Edits to an antibody Fv against TusB

The target is the sulfurtransferase complex subunit TusB from Dictyoglomus: MALIVIKKSPVENISKRMWEITKPGDVIILVQDGIFWAINEKSKEYLKDGVSVYTLKEDLEARGYREEDSIYSCIDYNGWVELIEKNELIIS

The starting Fv, numbered sequentially along each chain (H: heavy, L: light): VH: QVQLQQSGPGLVKPSQTLSLTCGISGDSISTDDEGWNWLRQSPSRGLEWLGRTFYFSRWRNDYAVSMKSRITINPDTSRNQFSLQLNSVTPEDTAVYYCARGRLKPPFHPGTEFDVWGRGTLVTVSS VL: QSVLTQPPSASGTPGQRVTISCSGSSSKVNLRFLNWYQQVPGKPPKLLIYYVSQRASGVSDRFSGSKSGTSASLAISGLQSEDEADYYCEAELYKAKSAVFGGGTKLTVL

Here is the predicted structure of the unmutated complex.
């Protein structure tokens, strides 16, 4: 089980490849420009079964969006710290 | 081997509080990767998830929206068990009540794959 | 009008392959975390399949799960009389911290 930190928008090939390496039980967190995955319904086409996705609230709001604009559940900075503490394998 | 053992009264009068307890053996209620759930099943409503308690950095609760005003689920770490209290019951609360373990999706939500179930307790709400 | 819709019944003969469907609104339920349970009368539900296609520990490989579009399917190959039971799909509500169940499918083995 891995934590996948996605920092780049959907237009970046590296960002798409990070979605592709996910496996059931893995967790994605969308931070920085990665939050643009959360406001585009087509991002659902990259989701694999059993993979959880979270959007960092602070980065979403910094780019002018509200929590309700995010397709995925939002967590705050404390939630991100908890994610990091609970996962031994982190892919960034 | 993890087992869940339910106890509590099978008959409750309308407007009173339904109280059930679920004991855990072969596992710890404080395990980070697990959630402790209550569900019920009736002919008219089918299977319904009611809520859960779980430990992730601190004790947390999630409740079904329809139940939030009436439900309380508490852990008891010293007895390795958890409880259900449902206030102001009506005959529509008549059901078989189950406790169940759910696996935790990292990091904040116990998963909804309920892999260990208690045997069930029929609770009838009748005057 | 439940959030997850299952046919109320299904049937097959021993040795056949039977599928049970479960459909839901993609705006309300997260089908990527869909689970399947078997319930024999008088017993609690038993987890068969989690995350659409992952078999629970100890579950026969005759049971398999899949998803296509807004619908998920449980397939039972080599149907046996012991497979006669109620089958439920279950999924997490999208963005919510809660679970919903389908109405159940009663499988009869002829």
């Amino acid at each position: 089980m891995a934590l996948i930190v996605i920092k780049k928008s959907p237009v970046e090939n590296i960002s798409k490849r990070m979605w592709e390496i996910t496996k059931p039980g893995d967790v994605i967190i969308l931070v920085q420009d990665g939050i643009f995955w959360a406001i585009n319904e087509k991002s659902k086409e990259y989701l694999k079964d059993g993979v959880s996705v979270y959007t960092l609230k602070e980065d979403l709001e910094a780019r002018g969006y509200r929590e309700e604009d995010s397709i995925y559940s939002c967590i705050d900075y404390n939630g991100w710290v908890e994610l990091i503490e609970k996962n031994e394998l982190i892919i960034s | 081997q993890v087992q869940l053992q339910q106890s509590g009264p099978g008959l409750v009068k309308p407007s009173q509080t339904l109280s059930l307890t679920c004991g855990i053996s072969g596992d710890s209620i404080s395990t980070d990767d697990e959630g402790w759930n209550w569900l019920r099943q009736s002919p008219s409503r089918g299977l319904e998830w009611l809520g859960r308690t779980f430990y992730f950095s601190r004790w947390r609760n999630d409740y079904a929206v329809s139940m939030k005003s009436r439900i309380t689920i508490n852990p008891d770490t010293s007895r390795n068990q958890f409880s259900l209290q449902l206030n102001s019951v009506t005959p529509e609360d008549t059901a078989v009540y189950y406790c169940a373990r759910g696996r935790l999706k990292p990091p904040f939500h116990p998963g909804t794959e309920f892999d260990v179930w208690g045997r069930g307790t029929l609770v009838t709400v009748s005057s | 009008q439940s959030v997850l819709t299952q046919p109320p019944s299904a049937s097959g003969t021993p040795g056949q392959r039977v599928t049970i469907s479960c459909s839901g609104s993609s705006s309300k339920v997260n089908l990527r975390f869909l689970n399947w349970y078997q319930q024999v009368p008088g017993k609690p539900p038993k987890l068969l399949i989690y995350y659409v296609s992952q078999r629970a520990s100890g579950v026969s490989d005759r049971f398999s799960g899949s998803k296509s579009g807004t619908s998920a399917s449980l397939a039972i190959s080599g149907l046996q009389s012991e497979d006669e039971a109620d089958y439920y799909c279950e999924a997490e509500l999208y963005k919510a911290k809660s679970a919903v169940f389908g109405g159940g499918t009663k499988l009869t083995v002829l």

All structures and binding changes here were computed, not measured.

Mutant 1. It seems from the prediction that H:p.Pro107Ser + L:p.Val52Tyr bound far less strongly than the template (the best design so far, here the starting Fv). H:Pro107 in CDR-H3 had rested on target Tyr54 and Leu83, and L:Val52 in CDR-L2 on target Asp49. The mutant had no reliable pose. Serine may have loosened the loop, or tyrosine may have been too bulky; the two could not be separated.

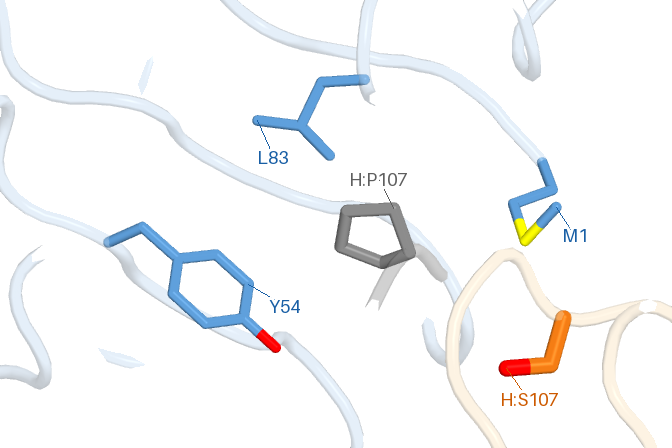
H:p.Pro107Ser laid onto the template's pose near target Met1, Tyr54 and Leu83, with the old side chain gray, the new one orange and the target blue. Each close-up shows one of several predicted models, with close polar atoms joined by dashes; the text counts only contacts that most of the models share.

Mutant 2. The way I read the model, H:p.Pro106Ile was a non-event for binding. In CDR-H3, the proline had touched target Met1 and Val27, whereas isoleucine reached Val27, Tyr54 and Leu83. Its neighbors H:Pro107 and H:Phe108 both lost Leu83, so the hydrophobic contact was probably just redistributed.

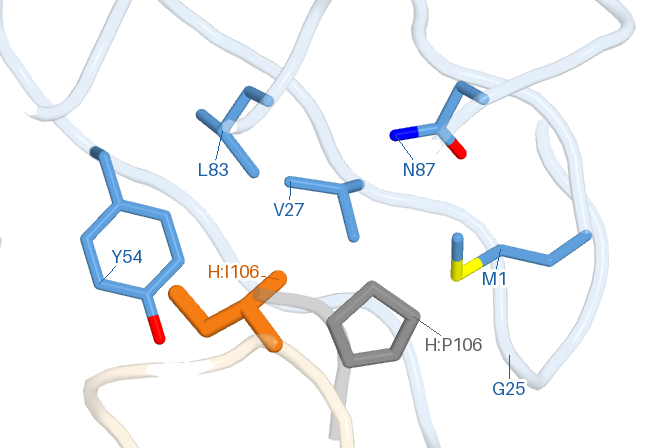
H:p.Pro106Ile with target Met1, Val27, Tyr54 and Leu83.

Mutant 3. Predicted affinity for L:p.Val52Glu was severely compromised. The valine had leaned on target Asp49, and with glutamate no dependable pose emerged. I suspect repulsion between the two carboxylates, although the loss of a compact hydrophobic side chain would fit both this and mutant 1.

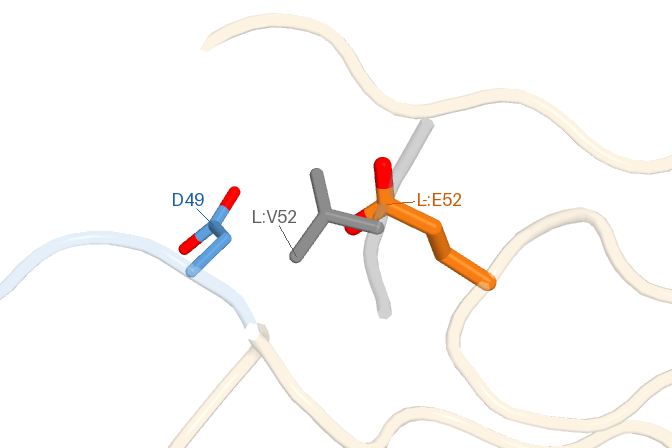
L:p.Val52Glu beside target Asp49.

Mutant 4. Carrying L:p.Phe33His, the binder was expected to attach more firmly. In CDR-L1, phenylalanine had lain against target Gly50, Val51 and Ser52. Histidine kept Gly50 and hydrogen-bonded to the Val51 backbone, while L:Lys95 gained a bond to the backbone of target Glu67. A ring with polar nitrogens plausibly suited this exposed backbone better. This became the template.

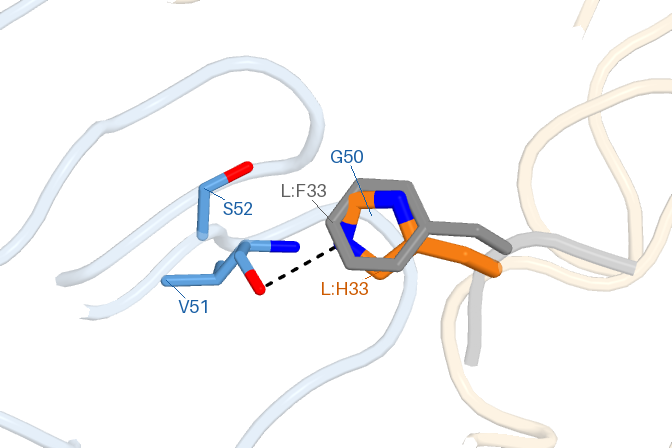
L:p.Phe33His with target Gly50, Val51 and Ser52.

Mutant 5. In short, L:p.Ser98Thr moved predicted binding neither up nor down. Neither residue at this CDR-L3 position held a steady contact with the target, so the extra methyl group presumably had nothing to act on. The template stayed.

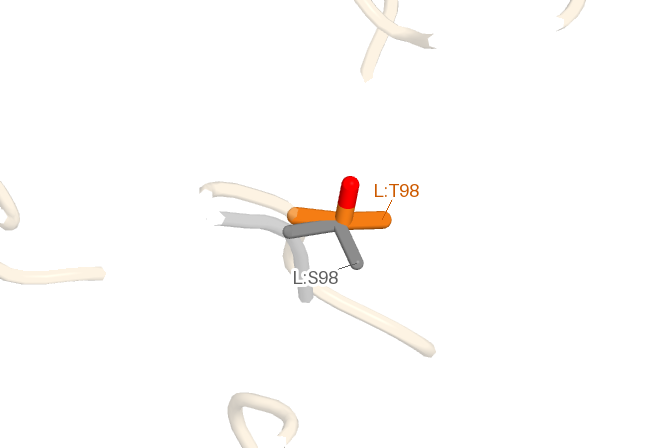
L:p.Ser98Thr, with no target residue close enough to draw.

Mutant 6. With H:p.Phe56Trp + L:p.Arg32Asn, the binder ranked alongside the template in the prediction. In CDR-H2, tryptophan kept the phenylalanine's contact with target Lys86 but lost Glu82. In CDR-L1, asparagine preserved the arginine's hold on the target's Leu47 to Gly50 loop and added a hydrogen bond to Asp49. Elsewhere, L:Ser27 let go of target Lys44 and L:Lys95 of target Tyr72, so gains and losses may have canceled.

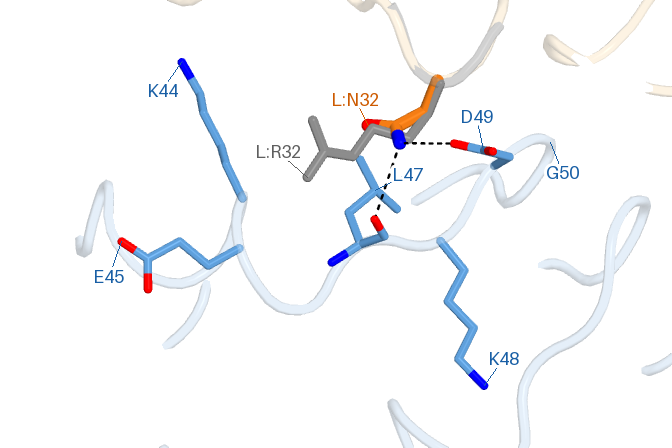
L:p.Arg32Asn with target Lys44 and Leu47 to Gly50.

Mutant 7. The H:p.Phe56Trp + H:p.Pro106Thr variant appeared in the model to bind more strongly than the template. Tryptophan again kept target Lys86 and gave up Glu82. Where proline had only grazed target Val27, Tyr54 and Leu83, threonine settled against all three and hydrogen-bonded to Tyr54. Its methyl and hydroxyl groups seem well matched to a greasy patch bearing a phenol, but neither edit was tested alone. Both were carried forward.

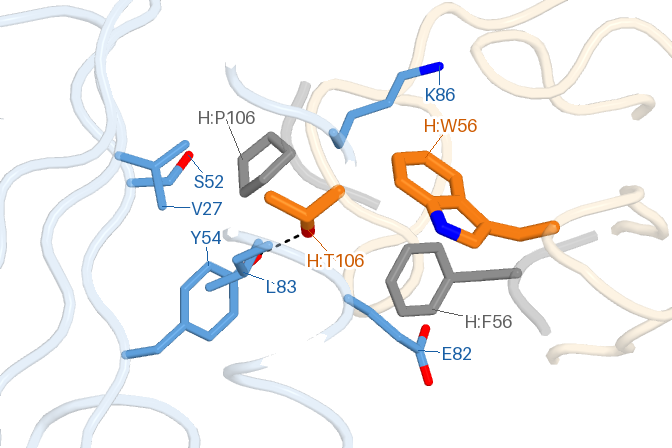
H:p.Pro106Thr and H:p.Phe56Trp with target Val27, Tyr54, Glu82, Leu83 and Lys86.

Mutant 8. As I see it, H:p.Asp33Asn + H:p.Phe108Met was a loss for predicted binding. H:Asp33 in CDR-H1 had only brushed target Lys86, and asparagine made no lasting contact. H:Phe108 had covered target Tyr54, Ile75, Gly79, Glu82 and Leu83; methionine kept just the first two, though H:Trp56 picked up Glu82. Losing the broad ring is my guess at the cause, but the lost negative charge near Lys86 could also have mattered.

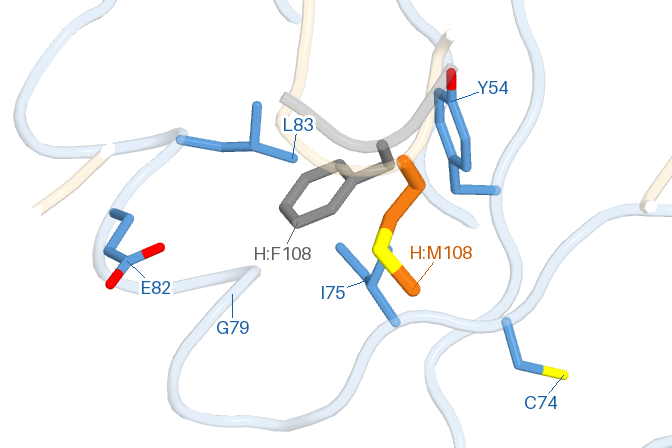
H:p.Phe108Met with target Tyr54, Ile75, Gly79, Glu82 and Leu83.

Mutant 9. Computed affinity for L:p.Tyr94Ala was essentially unaltered. This CDR-L3 tyrosine had touched target Lys44, Leu47 and Tyr72 and made a backbone hydrogen bond with Ser73. Alanine kept none of that, and L:Lys95 lost target Glu67, Ile71 and Tyr72. The contacts did not explain the tolerance; apparently this edge contributed less than it seemed to.

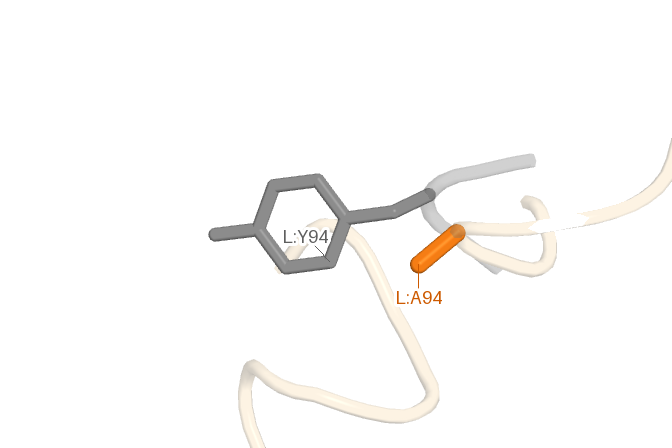
L:p.Tyr94Ala, with the old binder laid onto the new pose and no target residue near enough to draw.

Mutant 10. Carrying H:p.His109Glu, the binder was predicted to hold on about as firmly as the template. The CDR-H3 histidine had hardly reached target Tyr54, while glutamate hydrogen-bonded to both Ser52 and Tyr54, and H:Lys105 gained target Gly25. However, L:Tyr94 lost target Lys44 and Tyr72, and L:Lys95 lost Glu67. Those losses, or the cost of stripping water from a carboxylate, may have offset the new bonds.

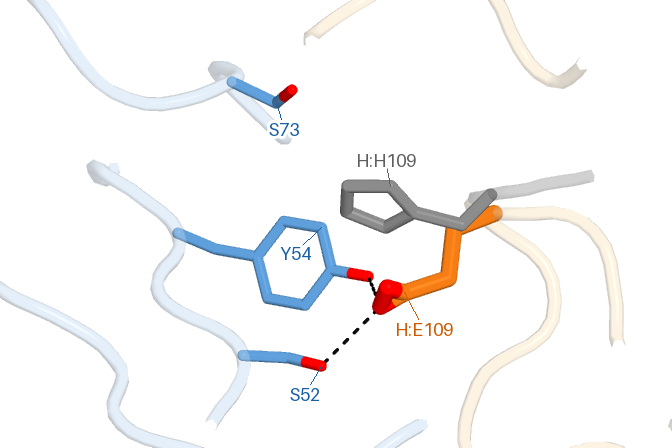
H:p.His109Glu with target Ser52, Tyr54 and Ser73.

Mutant 11. For H:p.His109Glu + L:p.Arg32Asn + L:p.Tyr94Ser, the direction of predicted binding was upward. Glutamate traded the faint touch on target Tyr54 for a hydrogen bond to Ser52. Asparagine gave up the arginine's salt bridge to target Asp49 and its backbone bonds to Lys44 and Leu47, bonding to the Lys48 and Val51 backbone instead while retaining Gly50. Serine shed the tyrosine's contacts and merely skimmed target Ile71. Elsewhere, L:His33 bonded to target Ser52, H:Lys105 reached Gly25 and L:Lys95 lost Glu67. Earlier edits at these positions had come out neutral, so the combination may have mattered, perhaps by letting smaller residues seat the light chain differently. All three entered the template.

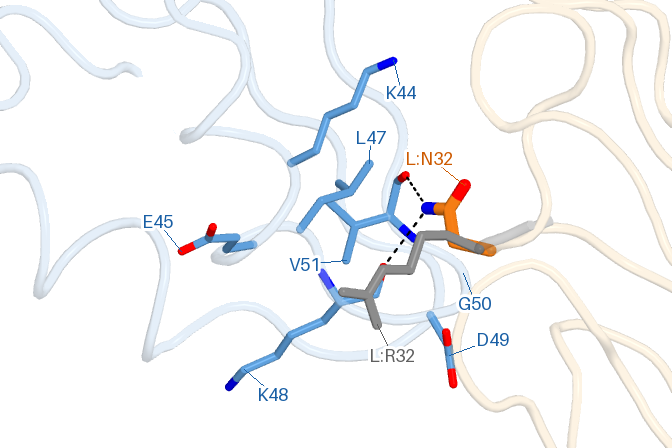
L:p.Arg32Asn with target Lys44 and Leu47 to Val51.

Mutant 12. With H:p.Thr31Ser + H:p.Arg103Glu + L:p.Ala96Leu, the binder likely ranked below the template, going by the model. Neither heavy-chain position engaged the target before or after, and leucine lost the alanine's marginal contact with target Ser73. H:Glu109 switched from target Ser52 to Ser73, L:His33 lost Val51 and L:Lys95 lost Tyr72. The effect looked indirect and could not be pinned on one edit.

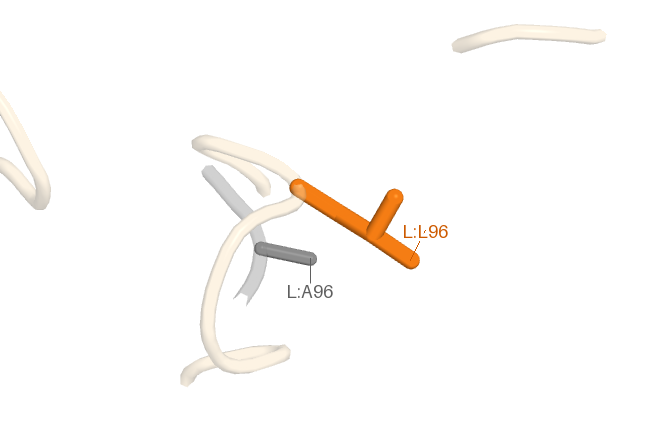
L:p.Ala96Leu, with no target residue within drawing range.

Mutant 13. It seems that L:p.Leu93Asp bound less strongly in the prediction. Neither side chain at this CDR-L3 site made steady contact, yet L:His33 lost its bond to target Ser52, and L:Lys95 lost Ser70 and Tyr72. The leucine may have supported the light-chain loops in a way a charged residue could not.

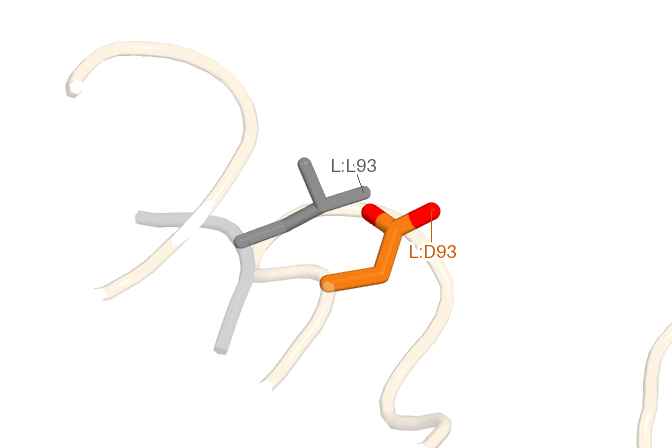
L:p.Leu93Asp, with no target residue nearby to show.

Mutant 14. To my eye, H:p.Arg103Glu + L:p.Glu92Trp was a large loss for modeled binding. Both positions, in CDR-H3 and CDR-L3 respectively, stayed off the target. H:Thr106 lost its packing on target Tyr54 and L:Lys95 on Tyr72, although L:His33 gained a bond to the Gly50 backbone. These shifts hardly explained so big a drop. The charge reversal, shared with mutant 12, or the bulky tryptophan may have distorted the loops.

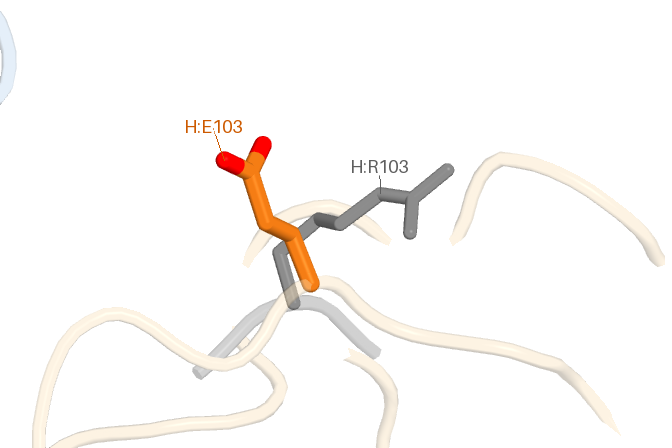
H:p.Arg103Glu, with no target residue close enough to include.

Mutant 15. Expected affinity for H:p.Trp56Asn + L:p.Tyr51Thr + L:p.Lys95Gln was badly compromised. Asparagine replaced the tryptophan's packing on target Lys86 with a hydrogen bond. L:Tyr51 in CDR-L2 had covered target Pro24, Gly25 and Gly50, whereas threonine scarcely met Asp49 and Gly50. Glutamine kept the lysine's bond to the target Ser70 backbone but lost Tyr72. H:Lys105 also lost target Gly25 and Ser52, and H:Thr106 lost Val27. Removing two aromatic surfaces probably hurt, though no edit was isolated.

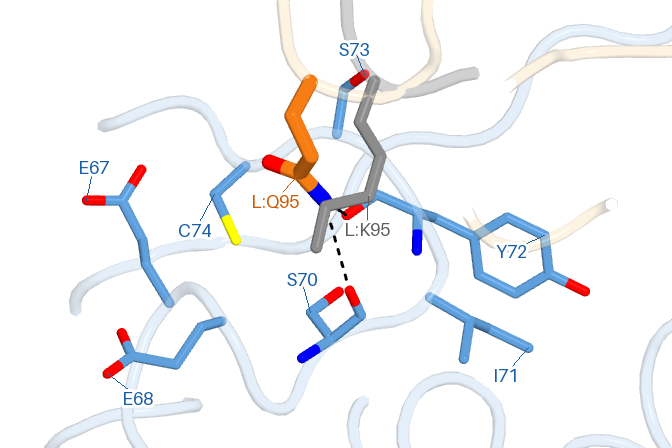
L:p.Lys95Gln with target Glu67, Ser70, Ile71 and Tyr72.

Mutant 16. Carrying L:p.Val29Ile, the binder was computed to attach less firmly. Neither residue at this CDR-L1 position steadily touched the target. H:Glu109 gained packing on target Tyr54, but L:His33 lost its bond to Ser52, as in mutant 13. The extra bulk may have nudged the loop out of place.

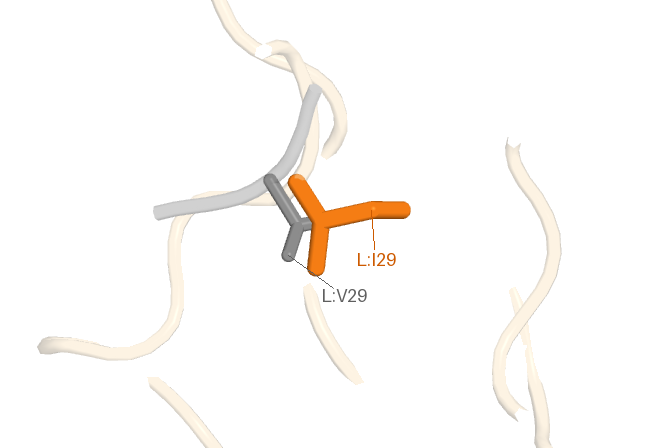
L:p.Val29Ile, with no target residue in drawing distance.

The best design was mutant 11, combining H:p.Phe56Trp + H:p.Pro106Thr + H:p.His109Glu + L:p.Arg32Asn + L:p.Phe33His + L:p.Tyr94Ser. It had a confidently modeled interface and far better predicted binding than the starting Fv: VH: QVQLQQSGPGLVKPSQTLSLTCGISGDSISTDDEGWNWLRQSPSRGLEWLGRTFYWSRWRNDYAVSMKSRITINPDTSRNQFSLQLNSVTPEDTAVYYCARGRLKTPFEPGTEFDVWGRGTLVTVSS VL: QSVLTQPPSASGTPGQRVTISCSGSSSKVNLNHLNWYQQVPGKPPKLLIYYVSQRASGVSDRFSGSKSGTSASLAISGLQSEDEADYYCEAELSKAKSAVFGGGTKLTVL

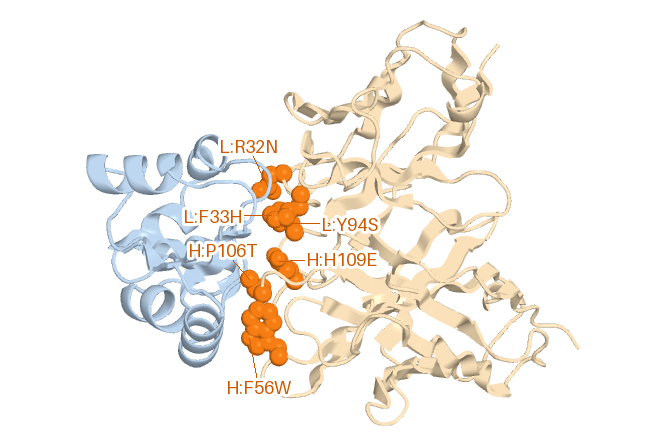
The final complex, with the target pale blue, the binder pale orange and the changed side chains as orange spheres.

The predictions favor covering the target's hydrophobic patch around Val27, Tyr54, Ile75 and Leu83 with an aromatic ring at H:108 and a small, hydroxyl-bearing residue at H:106. Along target Leu47 to Ser52, they favor hydrogen-bonding side chains: L:Asn32, L:His33, H:Lys105 and H:Glu109. The best design also kept aromatics at H:56 and L:51, and salt bridges from H:Asp32, H:Arg60 and L:Lys67 to target Lys86, Glu82 and Asp49 respectively, though those bridges were never edited. L:94 did not need a large side chain.

The predictions argue against an acid at L:52, beside target Asp49, and for care with residues that make no contact themselves. Edits at L:29 and L:93 each weakened modeled binding alone, as did combinations that changed H:103 or L:92.